# A nanobody against a fibronectin type-III domain

The starting design was a 121-residue nanobody set against a strand-rich surface of a fibronectin type-III domain-containing protein.

Target sequence: MSTPMLPPVGVQAVALTHDAVRVSWADNSVQKNQKTAEVRFYTIRWRTSYSTSSKYKSADTTSLSHTVTGLKPNTMYEFSVMVTKGRRSSTWSMTAHATTYETGKHN

Starting nanobody: QVQLQESGGGLVQAGGSLRLSCTYSGQISSSRPVGWFRQAPGKERETVATILFSDGSTQYADAVKGRFTISRDNAKDTVYLEMNSLKPEDTAVYYCASQTVNSYGEPKFNWGQGTQVTVSS

Numbering runs sequentially along each chain, without an antibody scheme. All structures and outcomes here were computed, and none was tested by experiment.

The nanobody's CDR1 and CDR2 loops gathered around target D60 and its neighbors. Its CDR3 stretched from target K55 and Y56 across to M82, T84 and W92. Its framework also took part: F37, R45 and T47 lay against target G86, R87 and V39, respectively. Each variant was compared with the baseline, the best design up to that point. Mutated positions always belong to the binder.

## 1. Positions 103 and 107

The first variant changed S to D at position 103 and P to K at position 107. S103 had rested on target K55 and shared a backbone hydrogen bond with Y56, while P107 lay against target M82 and W92.

The pair was predicted to be harmless but no improvement, and was not kept. D103 added a salt bridge to target K55, while K107 traded target W92 for S89. A gain and a loss may have cancelled.

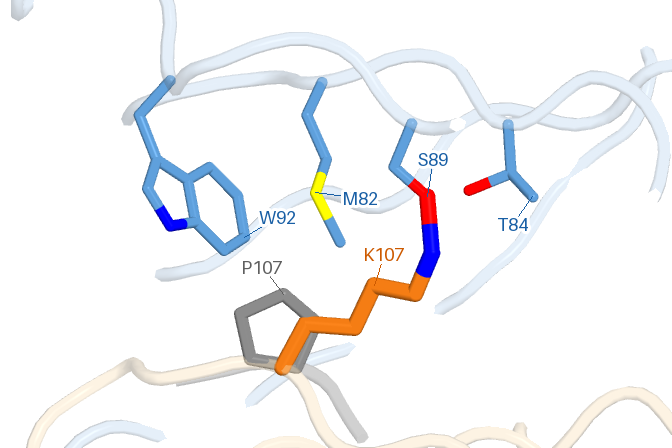
P to K at position 107 beside target M82, T84, S89 and W92, with the old side chain gray, the new one orange and target residues blue. Dashes in these pictures mark polar contacts in a single prediction; some don't hold up in repeat predictions, and the text doesn't count them.

## 2. Positions 32 and 57

Next came R to G at position 32 and S to I at position 57. R32 had formed a salt bridge with target D60 and a hydrogen bond with S58; S57 only grazed target T62.

The modelled interaction got much stronger, and this became the baseline. G32 and I57 made only marginal contact, but binder S31 gained a hydrogen bond to the backbone of target D60. Glycine may have let CDR1 settle more comfortably, though neither mutation was tried alone.

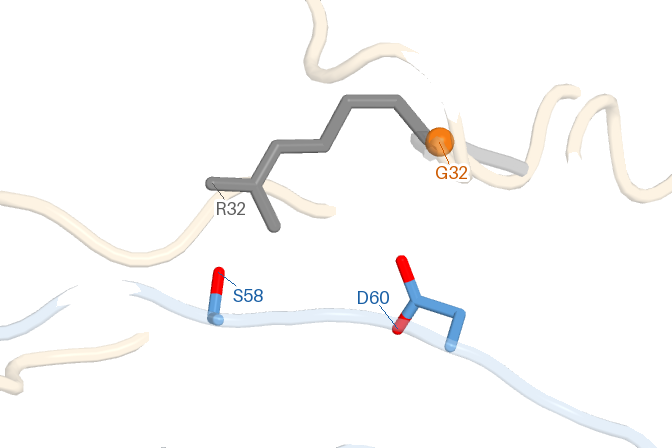
R to G at position 32, near target S58 and D60.

## 3. Positions 99 and 109

This variant combined Q to F at position 99 with F to W at position 109. Q99 had touched target F41 and hydrogen-bonded to T43, T84 and S89. F109 had leaned on target T84 and R87.

The combination was computed to be favorable and was carried forward. F99 packed against target F41, T43 and M82, and W109 added F41 to its partners. Burying this largely nonpolar patch under aromatic rings probably outweighed the lost hydrogen bonds, including that of binder S31.

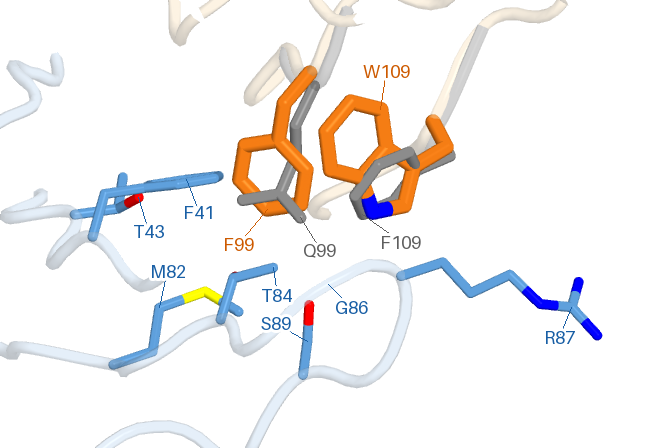
Q to F at position 99 and F to W at position 109, among target F41, T43, M82, T84 and R87.

## 4. Positions 101 and 104

The mutations were V to F at position 101 and Y to A at position 104. V101 had sat against target S58 and W92, whereas Y104 just brushed target R45 and Y56.

The variant underperformed badly in silico. F101 reached target T43 and M82, the very contacts binder F99 lost, and A104 had no steady partner. The two phenylalanines may have competed for one space.

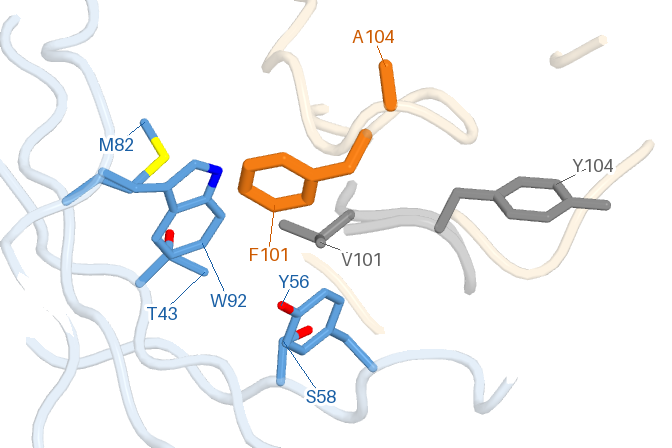
V to F at position 101 and Y to A at position 104, with target T43, Y56, S58, M82 and W92.

## 5. Positions 59 and 101

Here Q to L at position 59 accompanied V to S at position 101. Q59 had touched target V39 and hydrogen-bonded to the R40 backbone; V101 contacted target S58 and W92.

This was expected to be a much weaker binder. L59 packed on target V39 and T62 without the hydrogen bond, and S101 hardly reached the surface. Binder G105 also lost its bond to target R45. Serine was perhaps too small and polar to replace valine.

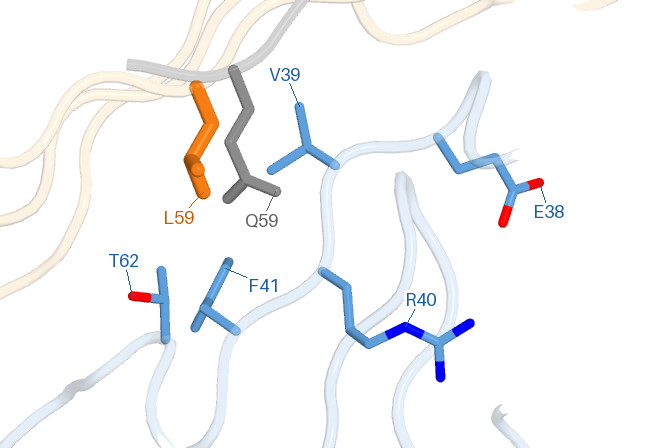
Q to L at position 59, near target V39, R40 and T62.

## 6. Positions 52, 99 and 104

This variant carried L to K at position 52, F to W at position 99 and Y to F at position 104. L52 had covered target F41, D60, T61 and T62, and F99 covered target F41, T43 and M82. Y104 was peripheral.

The set was predicted to be harmful. K52 kept only a hydrogen bond to the target D60 backbone, and F104 remained peripheral. W99 gained hydrogen bonds to target T43 and D60, but binder W109 came off target T84 and R87. The new polar contacts apparently did not repay the lost packing.

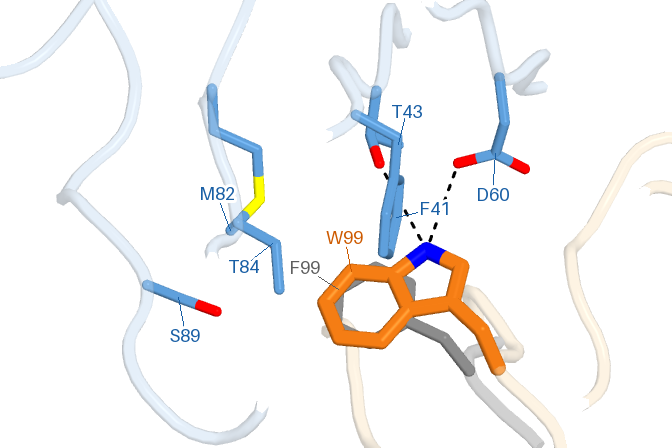
F to W at position 99, with target F41, T43, D60, M82 and T84.

## 7. Positions 59 and 104

Q to A at position 59 was paired with Y to N at position 104. Q59 had engaged target V39 and the R40 backbone, while Y104 skimmed target R45 and Y56.

The modelled interaction got weaker. A59 retained only target V39, and N104 stayed marginal. Binder F37, R45 and T47 all lost packing contacts, suggesting that the framework side had loosened.

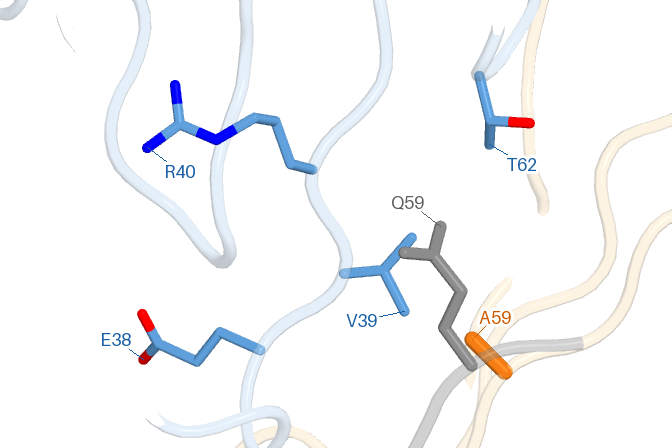
Q to A at position 59, beside target V39, R40 and T62.

## 8. Positions 33 and 105

The changes were P to V at position 33 and G to H at position 105. P33 had rested on target F41 and D60, and the G105 backbone had hydrogen-bonded to target R45 and W92.

The result was computed to be strongly unfavorable. V33 preserved both contacts, but H105 held none steadily, and binder S103 lost its backbone bond to target Y56. Glycine allows backbone angles that other residues resist, so histidine may have distorted the loop.

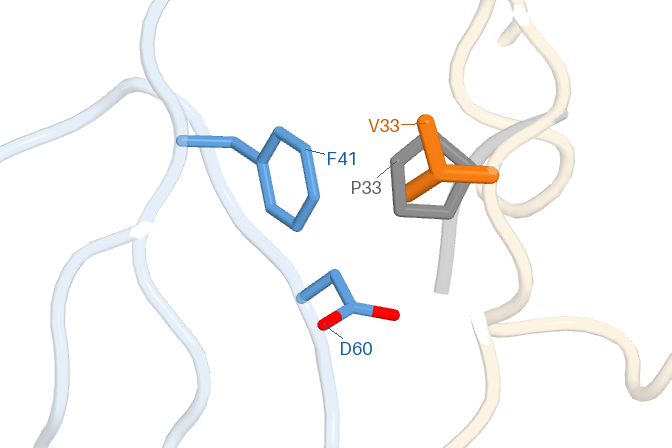
P to V at position 33, against target F41 and D60.

## 9. Positions 54 and 101

This variant made S to N at position 54 and V to W at position 101. S54 had hydrogen-bonded to the target D60 backbone, and V101 had packed against target S58 and W92.

It fell far short of the baseline in silico. N54 lost the hydrogen bond. W101 took over target T43 and M82 from binder F99, as phenylalanine had in variant 4, again suggesting crowding.

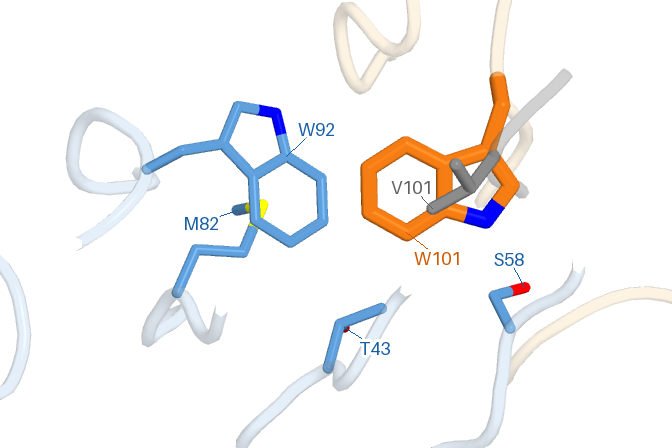
V to W at position 101, among target T43, S58, M82 and W92.

## 10. Positions 31, 52 and 57

The mutations were S to A at position 31, L to H at position 52 and I to V at position 57. S31 and I57 had lightly touched target D60 and T62, respectively; L52 spanned target F41 and D60 through T62.

A weaker binder was predicted. A31 remained marginal and V57 packed on target T62. H52 hydrogen-bonded to target D60 but gave up packing there and on T61, possibly a poor exchange.

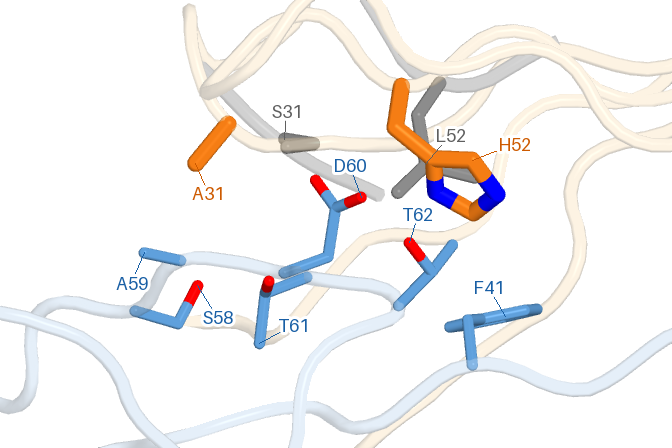
L to H at position 52 and S to A at position 31, near target F41, D60, T61 and T62.

## 11. Positions 54 and 59

S to R at position 54 came with Q to I at position 59. The old side chains had hydrogen-bonded to the target backbone, S54 at D60 and Q59 at R40.

The modelled interaction was essentially unchanged, so the baseline stayed. R54 bonded to the target S58 backbone and lay against A59, while I59 packed on target V39 and T62. These contacts seemingly compensated for those lost.

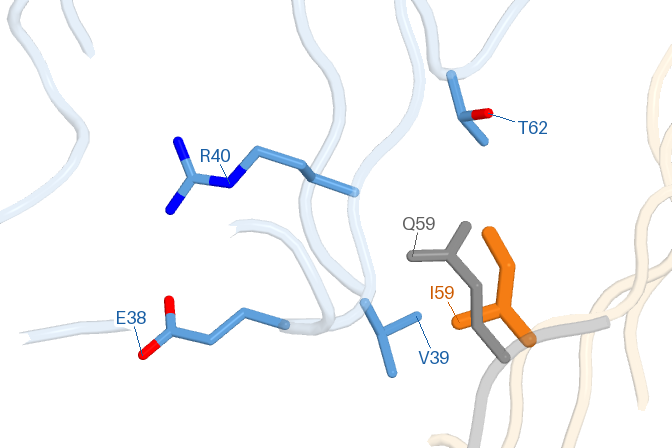
Q to I at position 59, with target V39, R40 and T62.

## 12. Positions 52, 103 and 105

This variant combined L to S at position 52, S to G at position 103 and G to H at position 105. L52 had covered target F41 and D60 through T62. S103 had held target K55 and Y56, and G105 target R45 and W92.

Together they were computed to be unfavorable. S52 made just a hydrogen bond to target D60, and G103 lost steady contact, although H105 bonded to both of glycine's partners. Reduced packing probably contributed, as may repulsion from binder D55 approaching target D60.

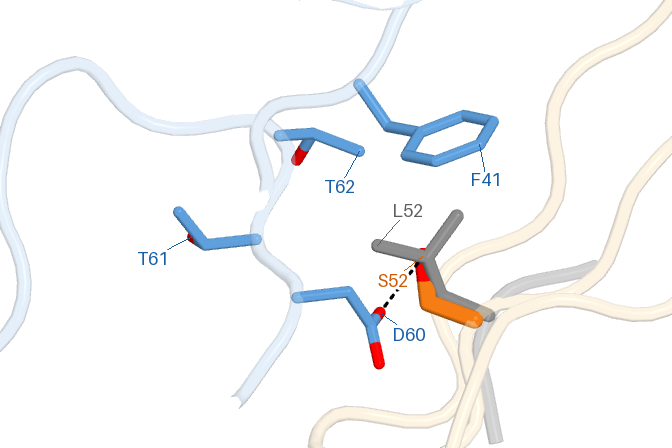
L to S at position 52, beside target F41, D60, T61 and T62.

## 13. Positions 52, 59 and 102

Next were L to W at position 52, Q to I at position 59 and N to K at position 102. L52 had packed around target T61, Q59 had engaged target V39 and R40, and N102 had grazed target Y56.

The variant underperformed severely in silico and could not be placed reliably on the target. Since I59 was tolerated in variant 11, suspicion fell on the bulky tryptophan or the added charge.

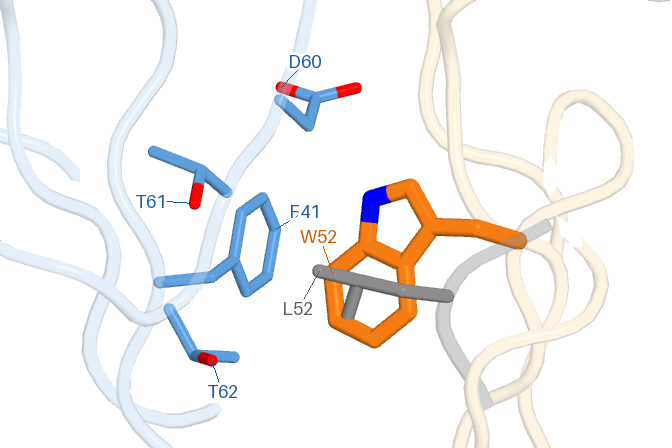
L to W at position 52, with target F41, D60, T61 and T62.

## 14. Positions 28, 31 and 33

CDR1 received I to T at position 28, S to I at position 31 and P to V at position 33. I28 had no steady partner, S31 had brushed target D60, and P33 had rested on target F41 and D60.

These were predicted to be helpful and entered the baseline. T28 and I31 made no lasting contact, V33 kept proline's partners, and binder F99 lost target M82. The contacts did not explain the gain. Valine's presence here did suggest that H105 had been the problem in variant 8.

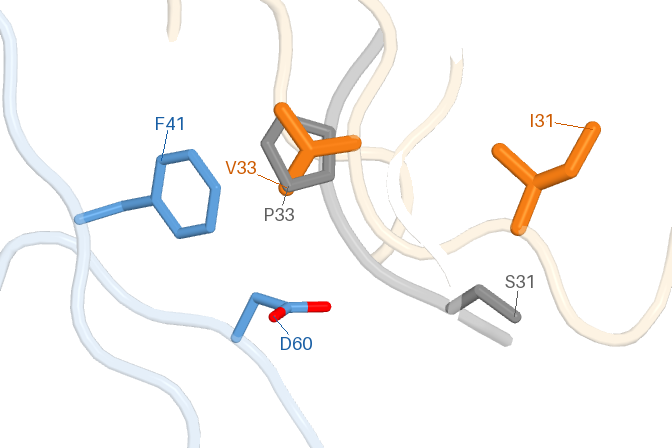
P to V at position 33 and S to I at position 31, near target F41 and D60.

## 15. Positions 54 and 102

The mutations were S to H at position 54 and N to V at position 102. S54 had bonded to the target D60 backbone, while N102 scarcely reached target Y56.

The modelled interaction weakened. Neither new residue held a steady contact, though binder F99 regained target M82. Losing serine's hydrogen bond without a replacement was a plausible cause.

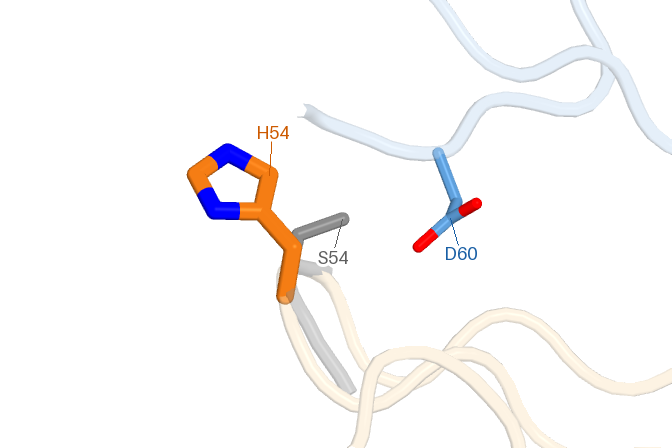
S to H at position 54, beside target D60.

## 16. Positions 28 and 102

T to V at position 28 was tried with N to D at position 102. T28 had no steady contact, and N102 only a faint one with target Y56.

The pair was computed to be neutral and was not adopted. V28 and D102 remained just as peripheral, which probably explained the indifference.

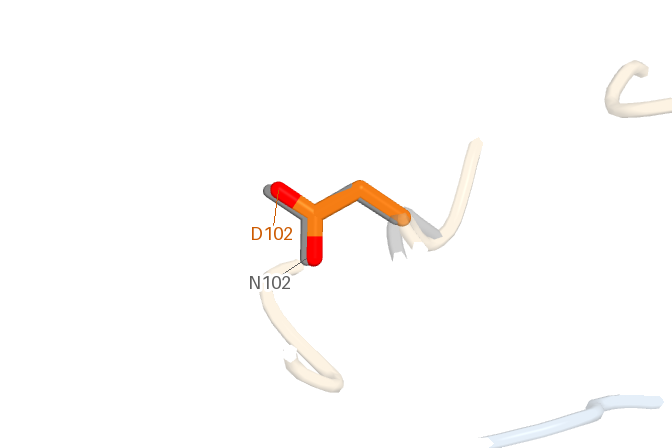
N to D at position 102, with no target residue close enough to be drawn.

## 17. Positions 33, 54 and 107

This variant made V to A at position 33, S to D at position 54 and P to S at position 107. V33 had contacted target F41 and D60, S54 the target D60 backbone, and P107 target M82 and W92.

It was expected to be a far weaker binder, and no trustworthy binding mode emerged. Shrinking two nonpolar contacts and putting a negative charge near target D60 could each have contributed.

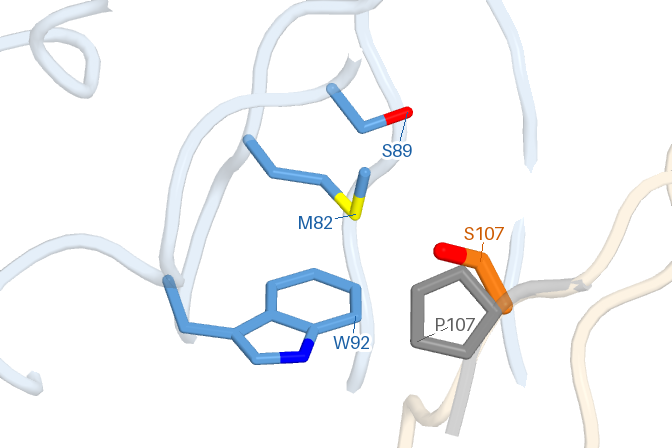
P to S at position 107, laid onto the earlier design's pose near target M82, S89 and W92.

## 18. Positions 105 and 109

G to N at position 105 joined W to V at position 109. The G105 backbone had bonded to target R45 and W92, and W109 had lain against target F41 and T84.

The pair was predicted to be very harmful, leaving the nanobody's placement uncertain. Asparagine may have disturbed the loop, and valine offered far less surface than tryptophan; their effects could not be separated.

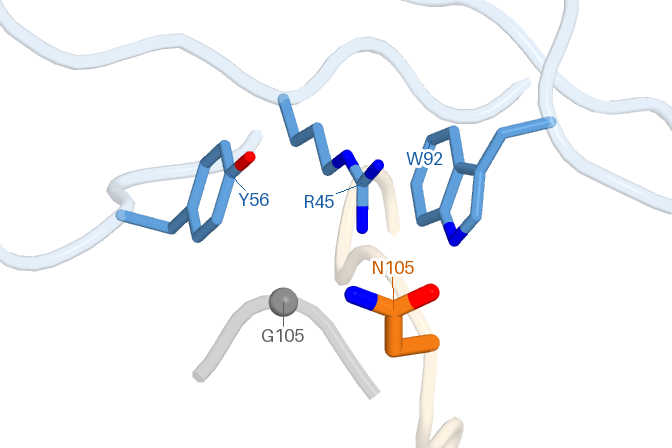
G to N at position 105, superimposed on the earlier design's pose with target R45, Y56 and W92.

## 19. Positions 99 and 107

The changes were F to R at position 99 and P to V at position 107. F99 had packed against target F41 and T43, and P107 against target M82 and W92.

The variant underperformed in silico. V107 kept proline's partners. R99 still touched target F41 and hydrogen-bonded to T43 and T84, while binder W109 lost target T84. Polar bonds again seemed a poor substitute for aromatic packing here.

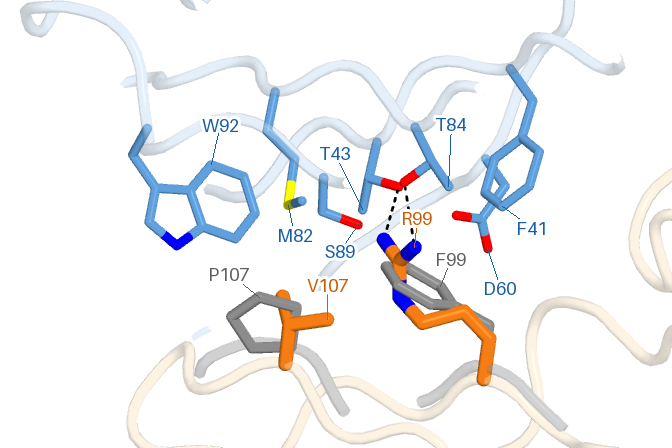
F to R at position 99 and P to V at position 107, among target F41, T43, M82, T84 and W92.

## The final design

The best design was variant 14, which also carried the mutations of variants 2 and 3. It far outperformed the start in silico, with a confidently modelled interface.

Final nanobody: QVQLQESGGGLVQAGGSLRLSCTYSGQTSSIGVVGWFRQAPGKERETVATILFSDGITQYADAVKGRFTISRDNAKDTVYLEMNSLKPEDTAVYYCASFTVNSYGEPKWNWGQGTQVTVSS

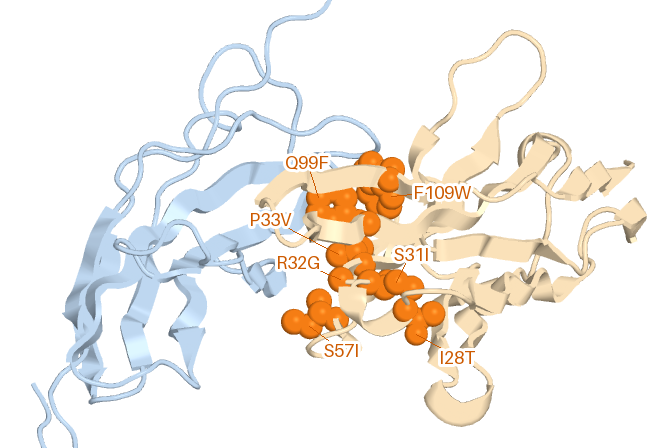
The whole final complex, with the target pale blue, the binder pale orange and side chains that differ from the start as orange spheres.

## What this target wants

Because mutations came in groups, each preference is an inference. The predictions favored aromatic cover over target F41, T43 and T84, supplied by binder F99 and W109. Beside these, they favored compact nonpolar residues: binder V33 on target F41, V101 on target S58, and P107 on target M82 and W92. Binder G105 and S103 secured CDR3 through backbone hydrogen bonds to target R45, W92 and Y56.

Around target D60 through T62, the predictions favored leucine at binder position 52 and did not require the salt bridge from binder R32. Binder S54 and Q59 bonded to the target backbone, though arginine and isoleucine together served about equally well.

Every variant that put an aromatic residue or serine at binder position 101, replaced G105, or made position 52 polar or bulky was predicted to bind more weakly. Overall, the predictions favored well-fitted packing and preserved backbone bonds over extra side-chain hydrogen bonds or charges.